Substitutions in a minibinder against a nitrogenase-associated protein

The target was a nitrogenase-associated protein from Alphaproteobacteria, and the sequence used may be only one domain of it. The binder was a minibinder of 73 residues. No binding was measured for anything described here; the structures and the effects of the substitutions are all computed.

Target sequence: MATVIFYEKPGCAGNARQKRLLTDAGHEVEPRDLLSEPWTAQSLRPFFGDRPVADWFNKAAPSVKSGEIDPGSFDEASALRALIATPLLIRRPLMQVGERRETGFEPALVEAWIGLAEPVEGSIEGCPRQ

Starting binder sequence: QRLRFNNITEEEARRLLRRAGVPVEEIELEEVFVEPDKAFVAFRLNGVEYTIAFDKDENPYNLSVGDDEYDLQ

In silico complex, binder last:
Amino acid sequence: MATVIFYEKPGCAGNARQKRLLTDAGHEVEPRDLLSEPWTAQSLRPFFGDRPVADWFNKAAPSVKSGEIDPGSFDEASALRALIATPLLIRRPLMQVGERRETGFEPALVEAWIGLAEPVEGSIEGCPRQ
Amino acid sequence: QRLRFNNITEEEARRLLRRAGVPVEEIELEEVFVEPDKAFVAFRLNGVEYTIAFDKDENPYNLSVGDDEYDLQ
């Protein structure tokens, strides 16, 4: 059981499902509106860790889908400026538990980190989600 | 009519999905859940997980497939 600070786009179907998966696993979720958060480079940067800069971007954003924004064209400083200027470009969700911060919802990572909903039968890892 | 979801039956969830163009005879419903003035239906089709969000007027407005997202309005 963990308390997850969960930065989301309110109303997004994917973020809503992810919060549900976390609460089903017994975690408490504290949602925050990612789009209205007063991000700074200092507050935002820790969520990305050592991931390549291109992986910090929301590939579903309209400007990324259209090719207007190319995530591969940024360095760290220019990416943070773009993401802060247009929070819809930030890869969602941003999650924080204690001091650890992560971007995106990768089920295997979340399972290893804090756990997700348990499988129903004797196989340890052969759950339907694979 | 405006939709209020406290508990949505499987039949009601399939109706919402059908209105959104989902081939409801081919899916496995995984979960239906609600927030104020919103309903979310999670389902699996051909091994792929989807979640569709519906507003209070029963219009689909957002679709999630893995890391992909589509605004439907």
């Amino acid at each position: 059981m963990a308390t997850v600070i969960f930065y989301e786009k309110p109303g997004c179907a994917g973020n809503a499902r992810q919060k549900r998966l976390l609460t089903d696993a017994g975690h408490e979720v504290e949602p925050r509106d990612l789009l209205s958060e007063p991000w700074t480079a200092q507050s935002l940067r820790p969520f990305f860790g050592d991931r390549p800069v291109a992986d910090w971007f929301n590939k579903a954003a309209p400007s990324v889908k259209s090719g207007e924004i190319d995530p591969g064209s940024f360095d760290e400083a220019s990416a943070l400026r773009a993401l802060i200027a247009t929070p819809l470009l930030i890869r969602r969700p941003l999650m924080q538990v204690g001091e650890r911060r992560e971007t995106g919802f990768e089920p295997a990572l979340v399972e290893a980190w804090i756990g997700l909903a348990e499988p129903v039968e004797g196989s340890i890892e052969g759950c339907p989600r694979q | 009519q405006r939709l209020r979801f406290n508990n949505i039956t499987e039949e009601e969830a399939r109706r919402l999905l059908r209105r959104a163009g989902v081939p409801v005879e081919e899916i496995e419903l995984e979960e239906v859940f609600v927030e104020p003035d919103k309903a979310f239906v999670a389902f699996r089709l051909n091994g792929v997980e989807y979640t569709i969000a519906f507003d209070k007027d029963e219009n689909p407005y957002n679709l999630s497939v893995g890391d992909d997202e589509y605004d439907l309005q």

In the model of the starting design, the binder met the target mainly through five strands. The site had two characters. One part was small and fairly apolar, built around the target's Gly11, Ala13 and Ala16. Around it lay a strongly basic region, with the target's Lys9, Arg17, Lys19, Arg20 and Arg92. The binder answered the first with Phe33, Phe40, Thr51, Tyr61, Asn62 and Ser64, and the second with acids: Glu31 paired with Arg17 and Arg20, Glu35 with Lys19, Glu69 with Lys9 and Arg92, and Asp71 with Lys9. Phe33 also lay against Arg17 and Arg20. One awkward feature was that Glu31 sat close to the target's Asp24, which carries the same charge. Each candidate below was built on the current lead, which at the outset was this starting design.

The opening candidate had serine in place of Ala53, a strand 3 residue in light contact with the target's Gly11 and Ala13. For this substitution, the model expects binding to fall sharply, so the starting design remained the current lead. The complex could no longer be placed with confidence, which leaves no reliable new contacts to describe. A likely reason is that serine brings a polar hydroxyl to a small, mostly apolar spot.

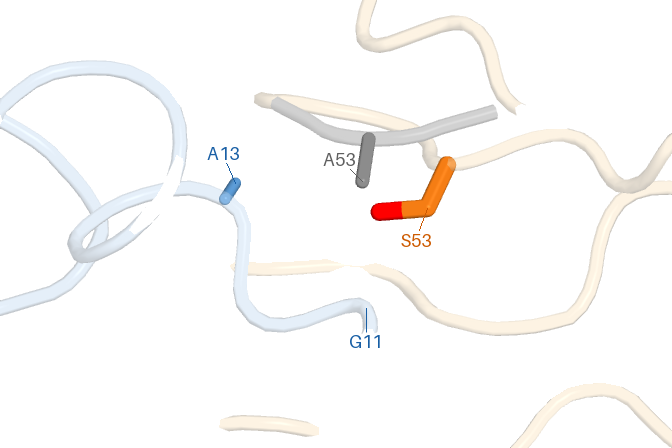
Serine in place of Ala53, with the target's Gly11 and Ala13; the old side chain is gray, the new one orange and the target's residues blue. Each close-up shows one of several predicted models, with close polar atoms joined by dashes; some don't hold up in repeat predictions, and the text doesn't count them.

The next candidate carried two substitutions: glutamine in place of Phe40 and alanine in place of Asp68. Phe40, on strand 2, lay against the target's Ala13 and Ala16, while Asp68, on strand 5, only grazed Lys59 and Ala60. Regarding the target, the double variant was predicted to be a much worse binder than the current lead, which stayed in place. Again the model gave no trustworthy placement. Swapping an aromatic ring for a polar amide against two alanines is a plausible cause, but the two changes were not separated.

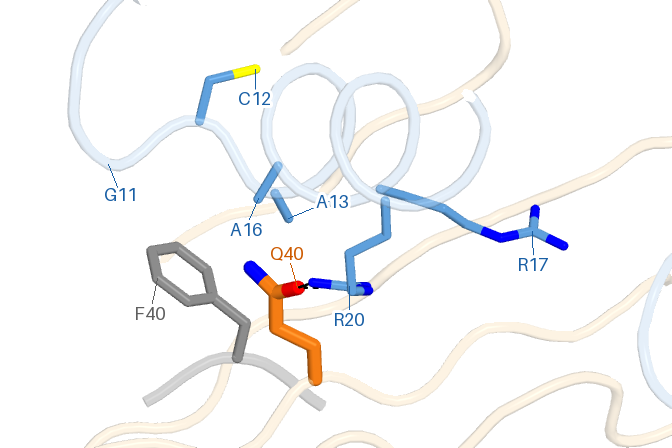
Glutamine in place of Phe40, with the target's Gly11, Cys12, Ala13, Ala16, Arg17 and Arg20.

Valine in place of Phe33 came next. This strand 1 phenylalanine covered the target's Ala16, Arg17 and Arg20. Here's my read on the substitution: probably a large loss in affinity, and the current lead was kept. Valine touched only Arg20. Elsewhere, the binder's Glu35 lost its salt bridge with Lys19 and Lys38 lost its contact with Gly11. The smaller side chain probably leaves too much of this surface uncovered.

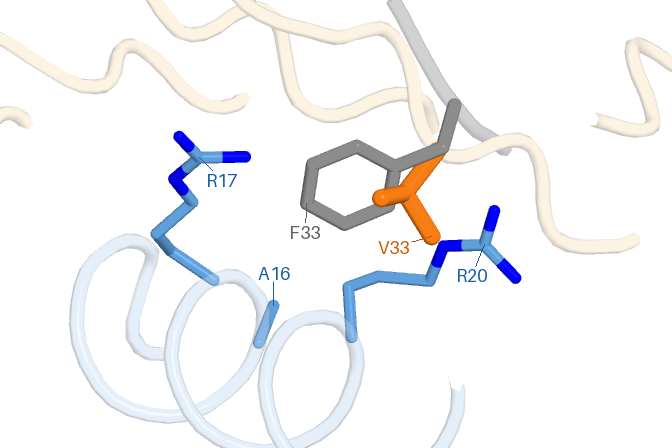
Valine in place of Phe33, with the target's Ala16, Arg17 and Arg20.

The same position was then given methionine in place of Phe33, so the same contacts with Ala16, Arg17 and Arg20 were at stake. For this one, the model expects binding to fall, and the lead did not change. Methionine kept its hold on both arginines but not on Ala16. Phe40 gained a contact with Gly11, while Glu35 again lost its salt bridge with Lys19. Methionine is long and apolar but lacks the aromatic ring, which may be what this spot misses.

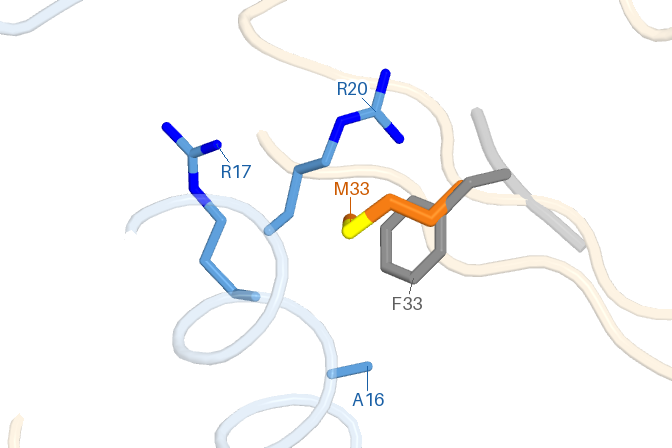
Methionine in place of Phe33, with the target's Ala16, Arg17 and Arg20.

Another candidate had tyrosine in place of Asp67, a loop residue lightly touching the target's Lys59 and Ala60. Regarding the target, this variant was predicted to be a much worse binder than the current lead, and it was dropped. The model did not settle on a believable arrangement. Tyrosine is much bulkier than aspartate and has no negative charge to offer a basic surface; either difference could matter.

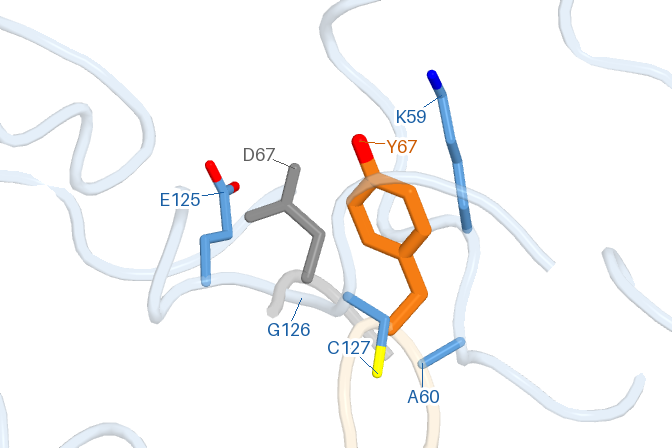
Tyrosine in place of Asp67, with the target's Lys59, Ala60, Glu125, Gly126 and Cys127.

Two substitutions were then combined: tyrosine in place of Phe33 and phenylalanine in place of Glu69. Phe33 had its usual contacts with Ala16, Arg17 and Arg20. Glu69, on strand 5, formed salt bridges with the target's Lys9 and Arg92, and its backbone hydrogen-bonded to Lys65. My read on the pair is probably a large loss in affinity, with the lead unchanged. No dependable pose emerged. Losing the acid that faced two basic residues is a reasonable suspect, though the tyrosine cannot be cleared.

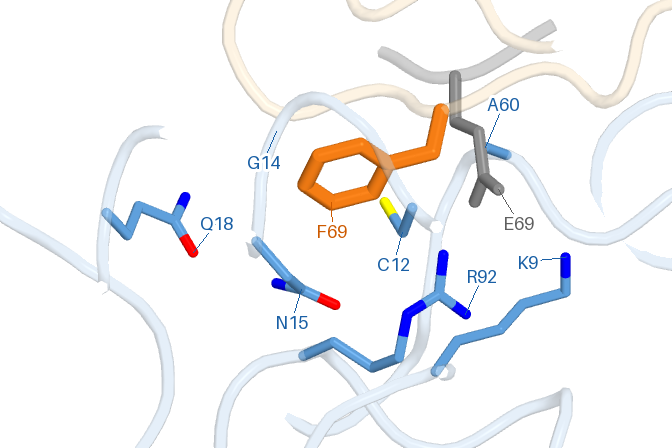
Phenylalanine in place of Glu69, with the target's Lys9, Cys12, Gly14, Asn15, Gln18, Ala60 and Arg92.

The next pair was tryptophan in place of Glu30 and glutamate in place of Thr51. Glu30, on strand 1, just brushed the target's Arg17, and Thr51, on strand 3, sat against Ala13. For this pair, the model expects binding to drop steeply, and the current lead stood. Both new side chains did contact Arg17, and Glu51 kept Ala13. But the binder shifted on the target: Ser64 gained a hydrogen bond to the backbone of Gly14, while Glu31 lost its salt bridge with Arg17, Glu35 lost Lys19 and Lys38 lost Gly11. The new contacts probably came at the expense of established charge pairs.

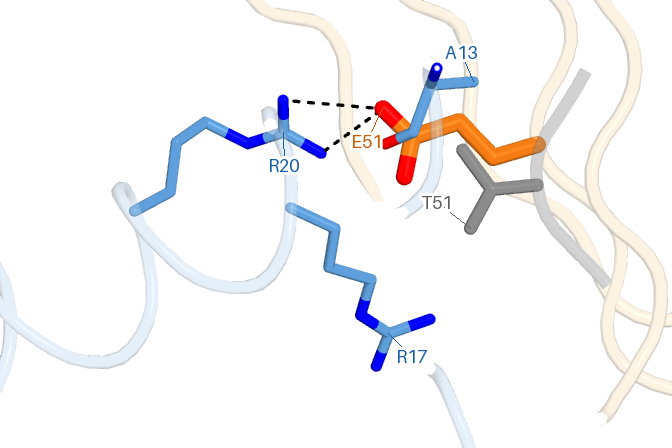
Glutamate in place of Thr51, with the target's Ala13, Arg17 and Arg20.

Phe40 was revisited with tryptophan in its place, putting the contacts with Ala13 and Ala16 in question once more. Regarding the target, this variant was modelled as a far worse binder than the current lead, which was retained. The predicted complex lost its definition. Tryptophan is aromatic like phenylalanine but larger, so the likely problem is room.

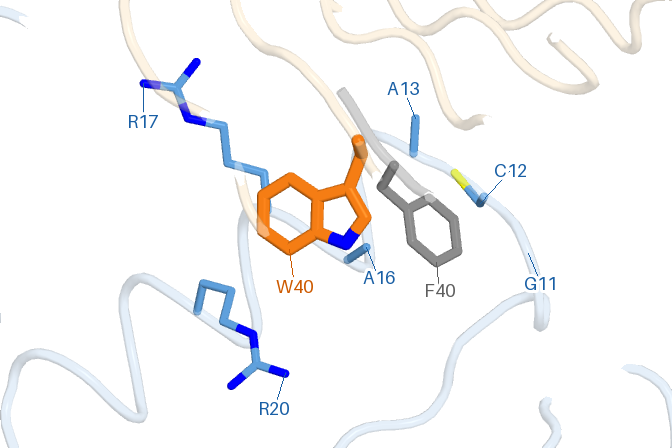
Tryptophan in place of Phe40, with the target's Gly11, Cys12, Ala13, Ala16, Arg17 and Arg20.

Next came aspartate in place of Glu31, the strand 1 acid paired with the target's Arg17 and Arg20 and lying near Asp24. Here's my read: probably a gain in affinity. This candidate became the current lead, so those that follow carry Asp31. Aspartate kept both salt bridges, the contact with Arg20 and the uneasy closeness to Asp24. The listed contacts therefore do not explain the gain; the shorter acid may simply fit better.

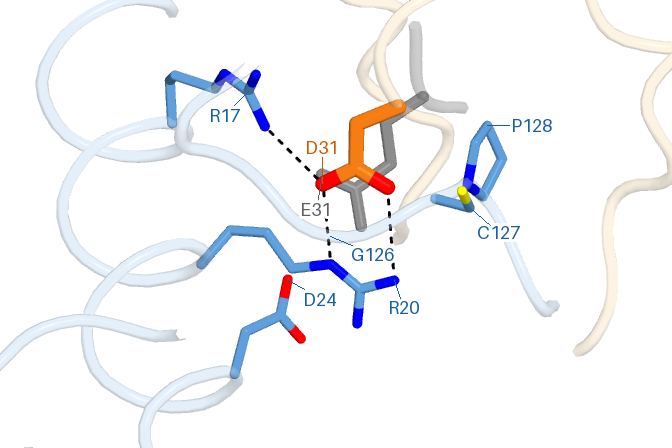
Aspartate in place of Glu31, with the target's Arg17, Arg20, Asp24, Gly126, Cys127 and Pro128.

On this new background, one candidate combined threonine in place of Glu30 with tryptophan in place of Glu49. Glu30 barely reached Arg17, whereas Glu49, on strand 3, formed a salt bridge with it. For this pair, the model expects binding to fall, so the Asp31 design remained the lead. Thr30 made no lasting contact. Trp49 lay against Arg17 and the target's Glu121, and Asn62 gained Cys12, but Asp31 lost its salt bridge with Arg17 and Ala42 its contact there. Two acids were removed near an arginine, which probably weakened the charge pairing, though their shares cannot be told apart.

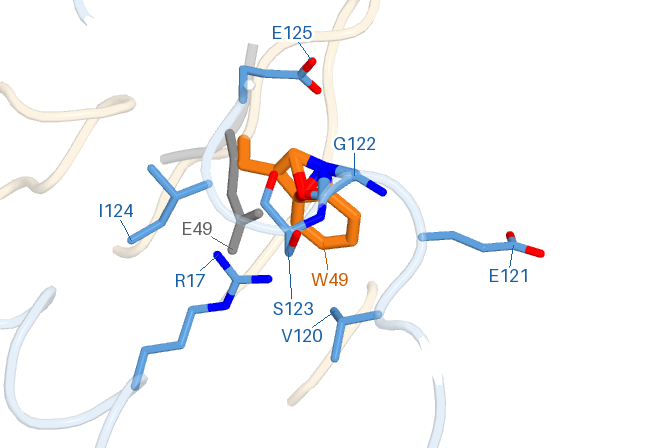
Tryptophan in place of Glu49, with the target's Arg17, Val120, Glu121, Gly122, Ser123, Ile124 and Glu125.

Serine in place of Ala42 followed. This strand 2 alanine rested against the target's Arg17. Regarding the target, the variant was predicted to be about as good a binder as the current lead, which was kept as it was. Ser42 touched Arg17 more lightly. The two side chains are close in size, and this position seems to tolerate a small hydroxyl.

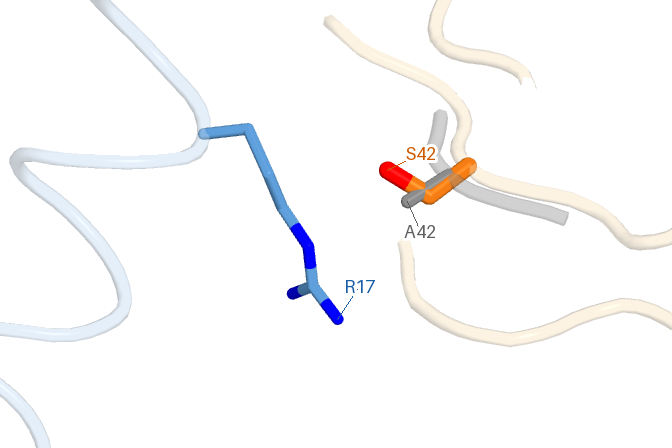
Serine in place of Ala42, with the target's Arg17.

Then came phenylalanine in place of Ser64, a strand 4 residue sitting against the target's Ala13. My read on this one is probably a loss in affinity, and the lead stayed. Phe64 still contacted Ala13 and added Gly14, so the contacts alone do not account for the result. The ring may be too bulky for this close-packed spot.

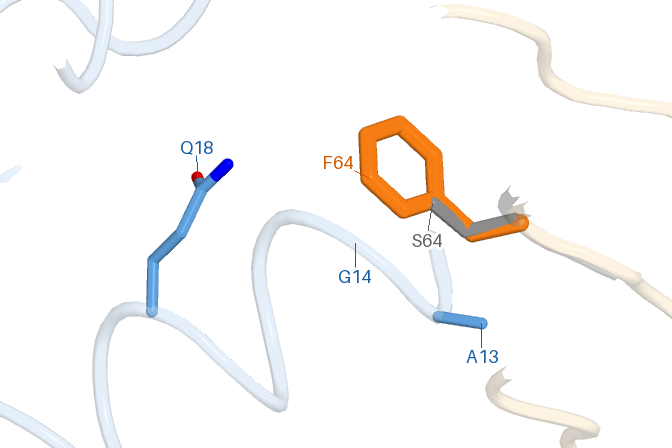
Phenylalanine in place of Ser64, with the target's Ala13, Gly14 and Gln18.

A further pair placed methionine at Ile8 and asparagine at Glu69. Ile8, in a loop, had no steady contact with the target. Glu69 held its salt bridges to Lys9 and Arg92 and its backbone hydrogen bond to Lys65. For this pair, the model expects binding to fall sharply, and it was not carried forward. Met8 touched nothing either, and Asn69 made only glancing contacts, with Lys9 and Arg92 among them. Asparagine is close in shape to an acid but uncharged, so the lost charge is the likelier cause, though the pair was never split.

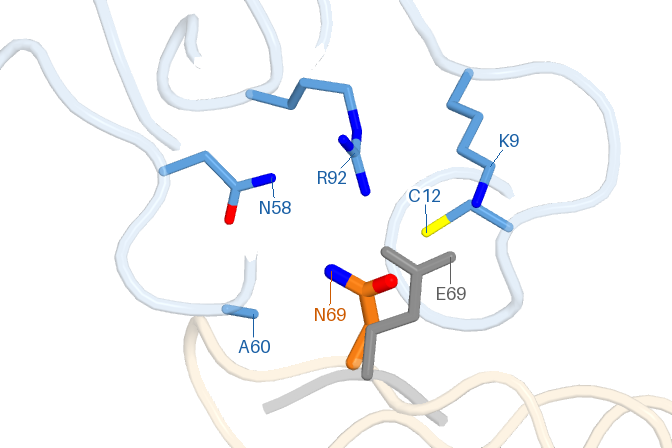
Asparagine in place of Glu69, with the target's Lys9, Cys12, Asn58, Ala60 and Arg92.

Leucine in place of Phe40 tested that position again, where the ring lay on Ala13 and Ala16. Regarding the target, the leucine variant was predicted to be a worse binder than the current lead, which held its place. Leucine kept both alanines, and Asn62 and Glu69 each gained a contact with Cys12, but Tyr61 lost its hydrogen bond to the backbone of Gly11. Leucine is apolar but smaller than phenylalanine, and probably fills the space less well.

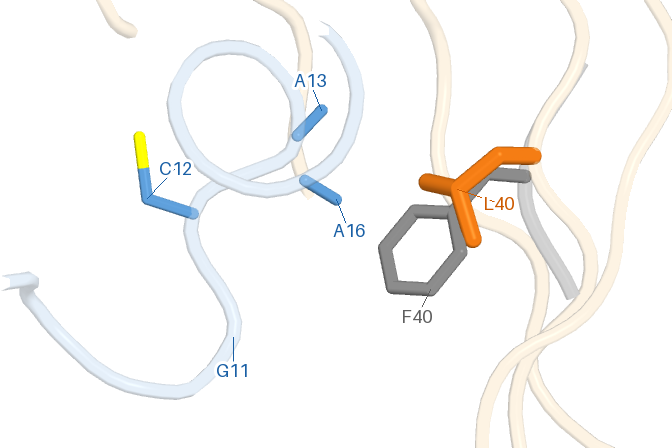
Leucine in place of Phe40, with the target's Gly11, Cys12, Ala13 and Ala16.

The next candidate had tyrosine in place of Asn62, the strand 4 residue whose side chain hydrogen-bonded to the backbone of the target's Ala13 and also lay against it. Here's my read: probably a large loss in affinity, with no change of lead. The model could not place this complex reliably. Tyrosine is far larger than asparagine and lacks its amide, so both fit and hydrogen bonding may have suffered.

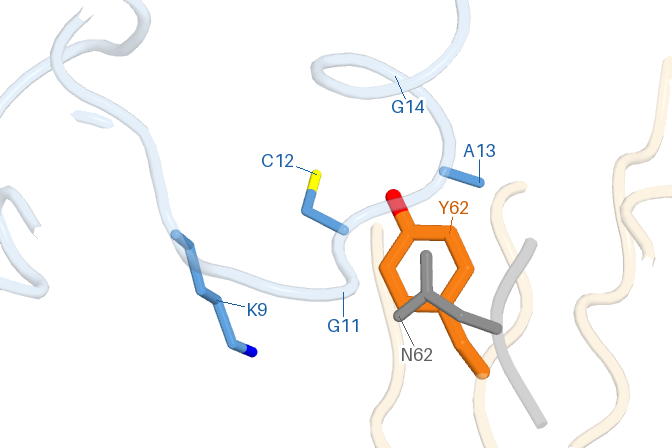
Tyrosine in place of Asn62, with the target's Lys9, Gly11, Cys12, Ala13 and Gly14.

Two more substitutions were made together: glutamine in place of Val32 and glutamate in place of Asp67. Val32, on strand 1, barely met the target's Arg20, and Asp67, in its loop, barely met Ala60. For this pair, the model expects binding to rise. It became the current lead, adding Gln32 and Glu67 to Asp31. Gln32 still only skimmed Arg20, but Glu67 formed a salt bridge with the target's Arg91. The binder also shifted, bringing Arg2 against Glu28 and Leu3 against Lys19 and Val29. The longer acid reaching an arginine is an attractive explanation, but the gain belongs to the pair.

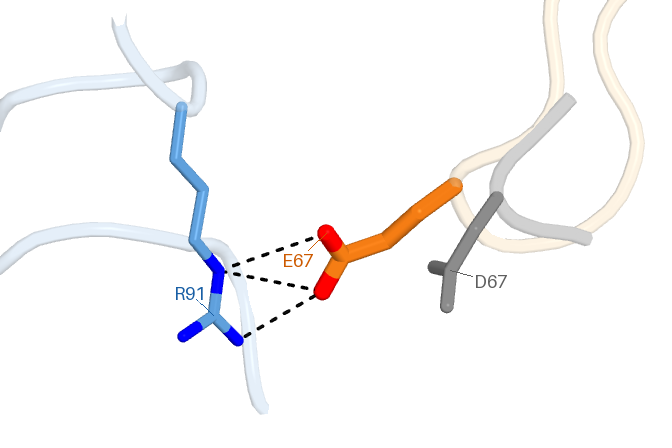
Glutamate in place of Asp67, with the target's Arg91.

From this lead, a candidate was built with valine in place of Ala42 and alanine in place of Asp71. Ala42 lay on Arg17, and Asp71, on strand 5, formed a salt bridge with Lys9. Regarding the target, the double variant was modelled as a much worse binder than the current lead, and it went no further. Val42 kept Arg17, but Ala71 touched nothing. Glu69 gained Cys12, while the contacts of Arg2 and Leu3 with Glu28, Lys19 and Val29 disappeared. The lost acid opposite Lys9 is a likely contributor, though valine's part is unknown.

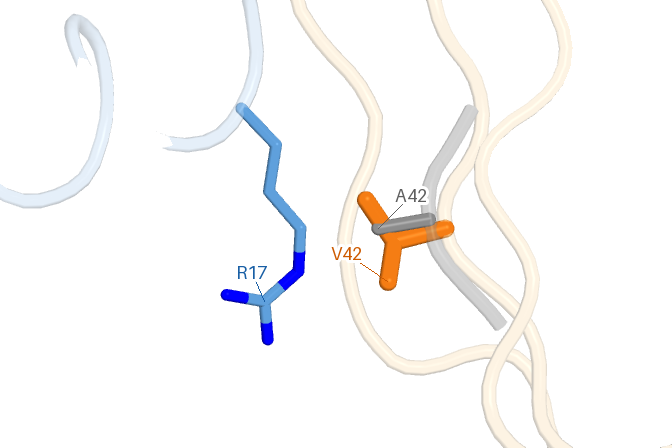
Valine in place of Ala42, with the target's Arg17.

Another pair put tyrosine in place of Phe33 and glutamine in place of Ala53. In this lead Phe33 covered Ala16 and Arg20, and Ala53 sat against Ala13. My read on the pair is probably a large loss in affinity, so the lead was kept. Tyr33 held Arg20 but not Ala16, and Gln53 still met Ala13. The binder shifted: Asp31 and Phe40 gained contacts with Arg17, and Phe40 with Arg20, but Arg2 and Leu3 again lost theirs. Both changes add polarity near small apolar residues, which may be the trouble, and neither can be singled out.

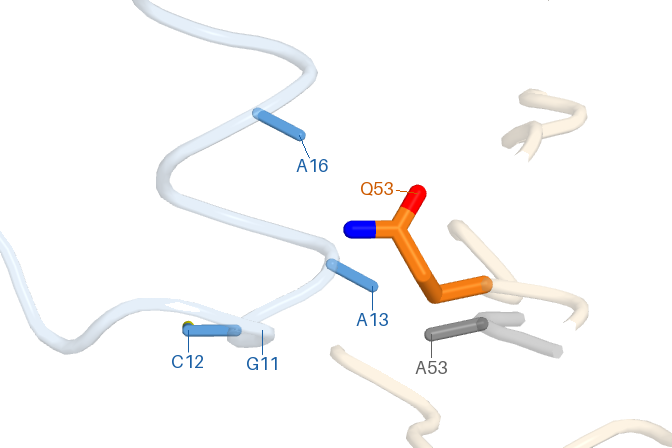
Glutamine in place of Ala53, with the target's Gly11, Cys12, Ala13 and Ala16.

The overall best was therefore the design with Asp31, Gln32 and Glu67, predicted to bind far better than the starting design.

Final binder sequence: QRLRFNNITEEEARRLLRRAGVPVEEIELEDQFVEPDKAFVAFRLNGVEYTIAFDKDENPYNLSVGEDEYDLQ

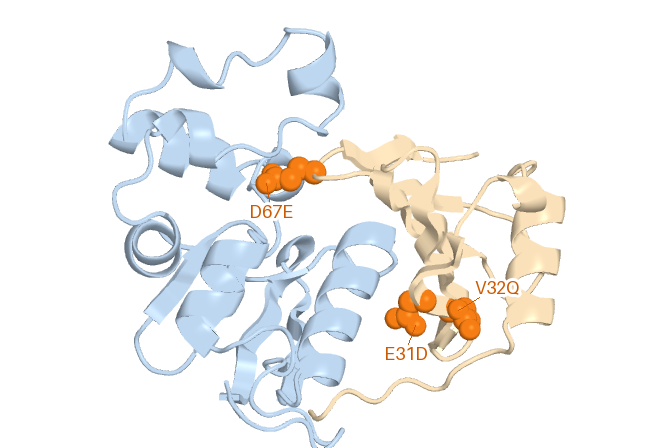
The whole final complex, with the target in pale blue, the binder in pale orange and the side chains that differ from the start as orange spheres.

What this target wants, as far as the predictions go, is a snug apolar centre ringed by acids. At Phe33 and Phe40 they favor phenylalanine itself. Valine and methionine fell short at 33, as did leucine and tryptophan at 40; tyrosine at 33 and glutamine at 40 appeared only in losing pairs. Near the target's Ala13, small residues are favored: alanine at 53, where serine alone was costly, and serine at 64, where phenylalanine was worse. Asn62 is best kept for its hydrogen bond to the backbone of Ala13.

Around that centre, the target's lysines and arginines call for negative charge. Asp31 is favored over glutamate facing Arg17 and Arg20. Glu69, facing Lys9 and Arg92, looks important, as does Asp71 opposite Lys9, though both were changed only alongside other residues. The same doubt covers Glu49 near Arg17, and Glu67, whose salt bridge with Arg91 arrived together with Gln32. Ala42 accepts serine, while valine there remains unresolved. The things to avoid are bulky or polar side chains against the small apolar patch, and the loss of acids facing the basic rim. New contacts are not enough in themselves: several candidates gained some and were still predicted to bind less well.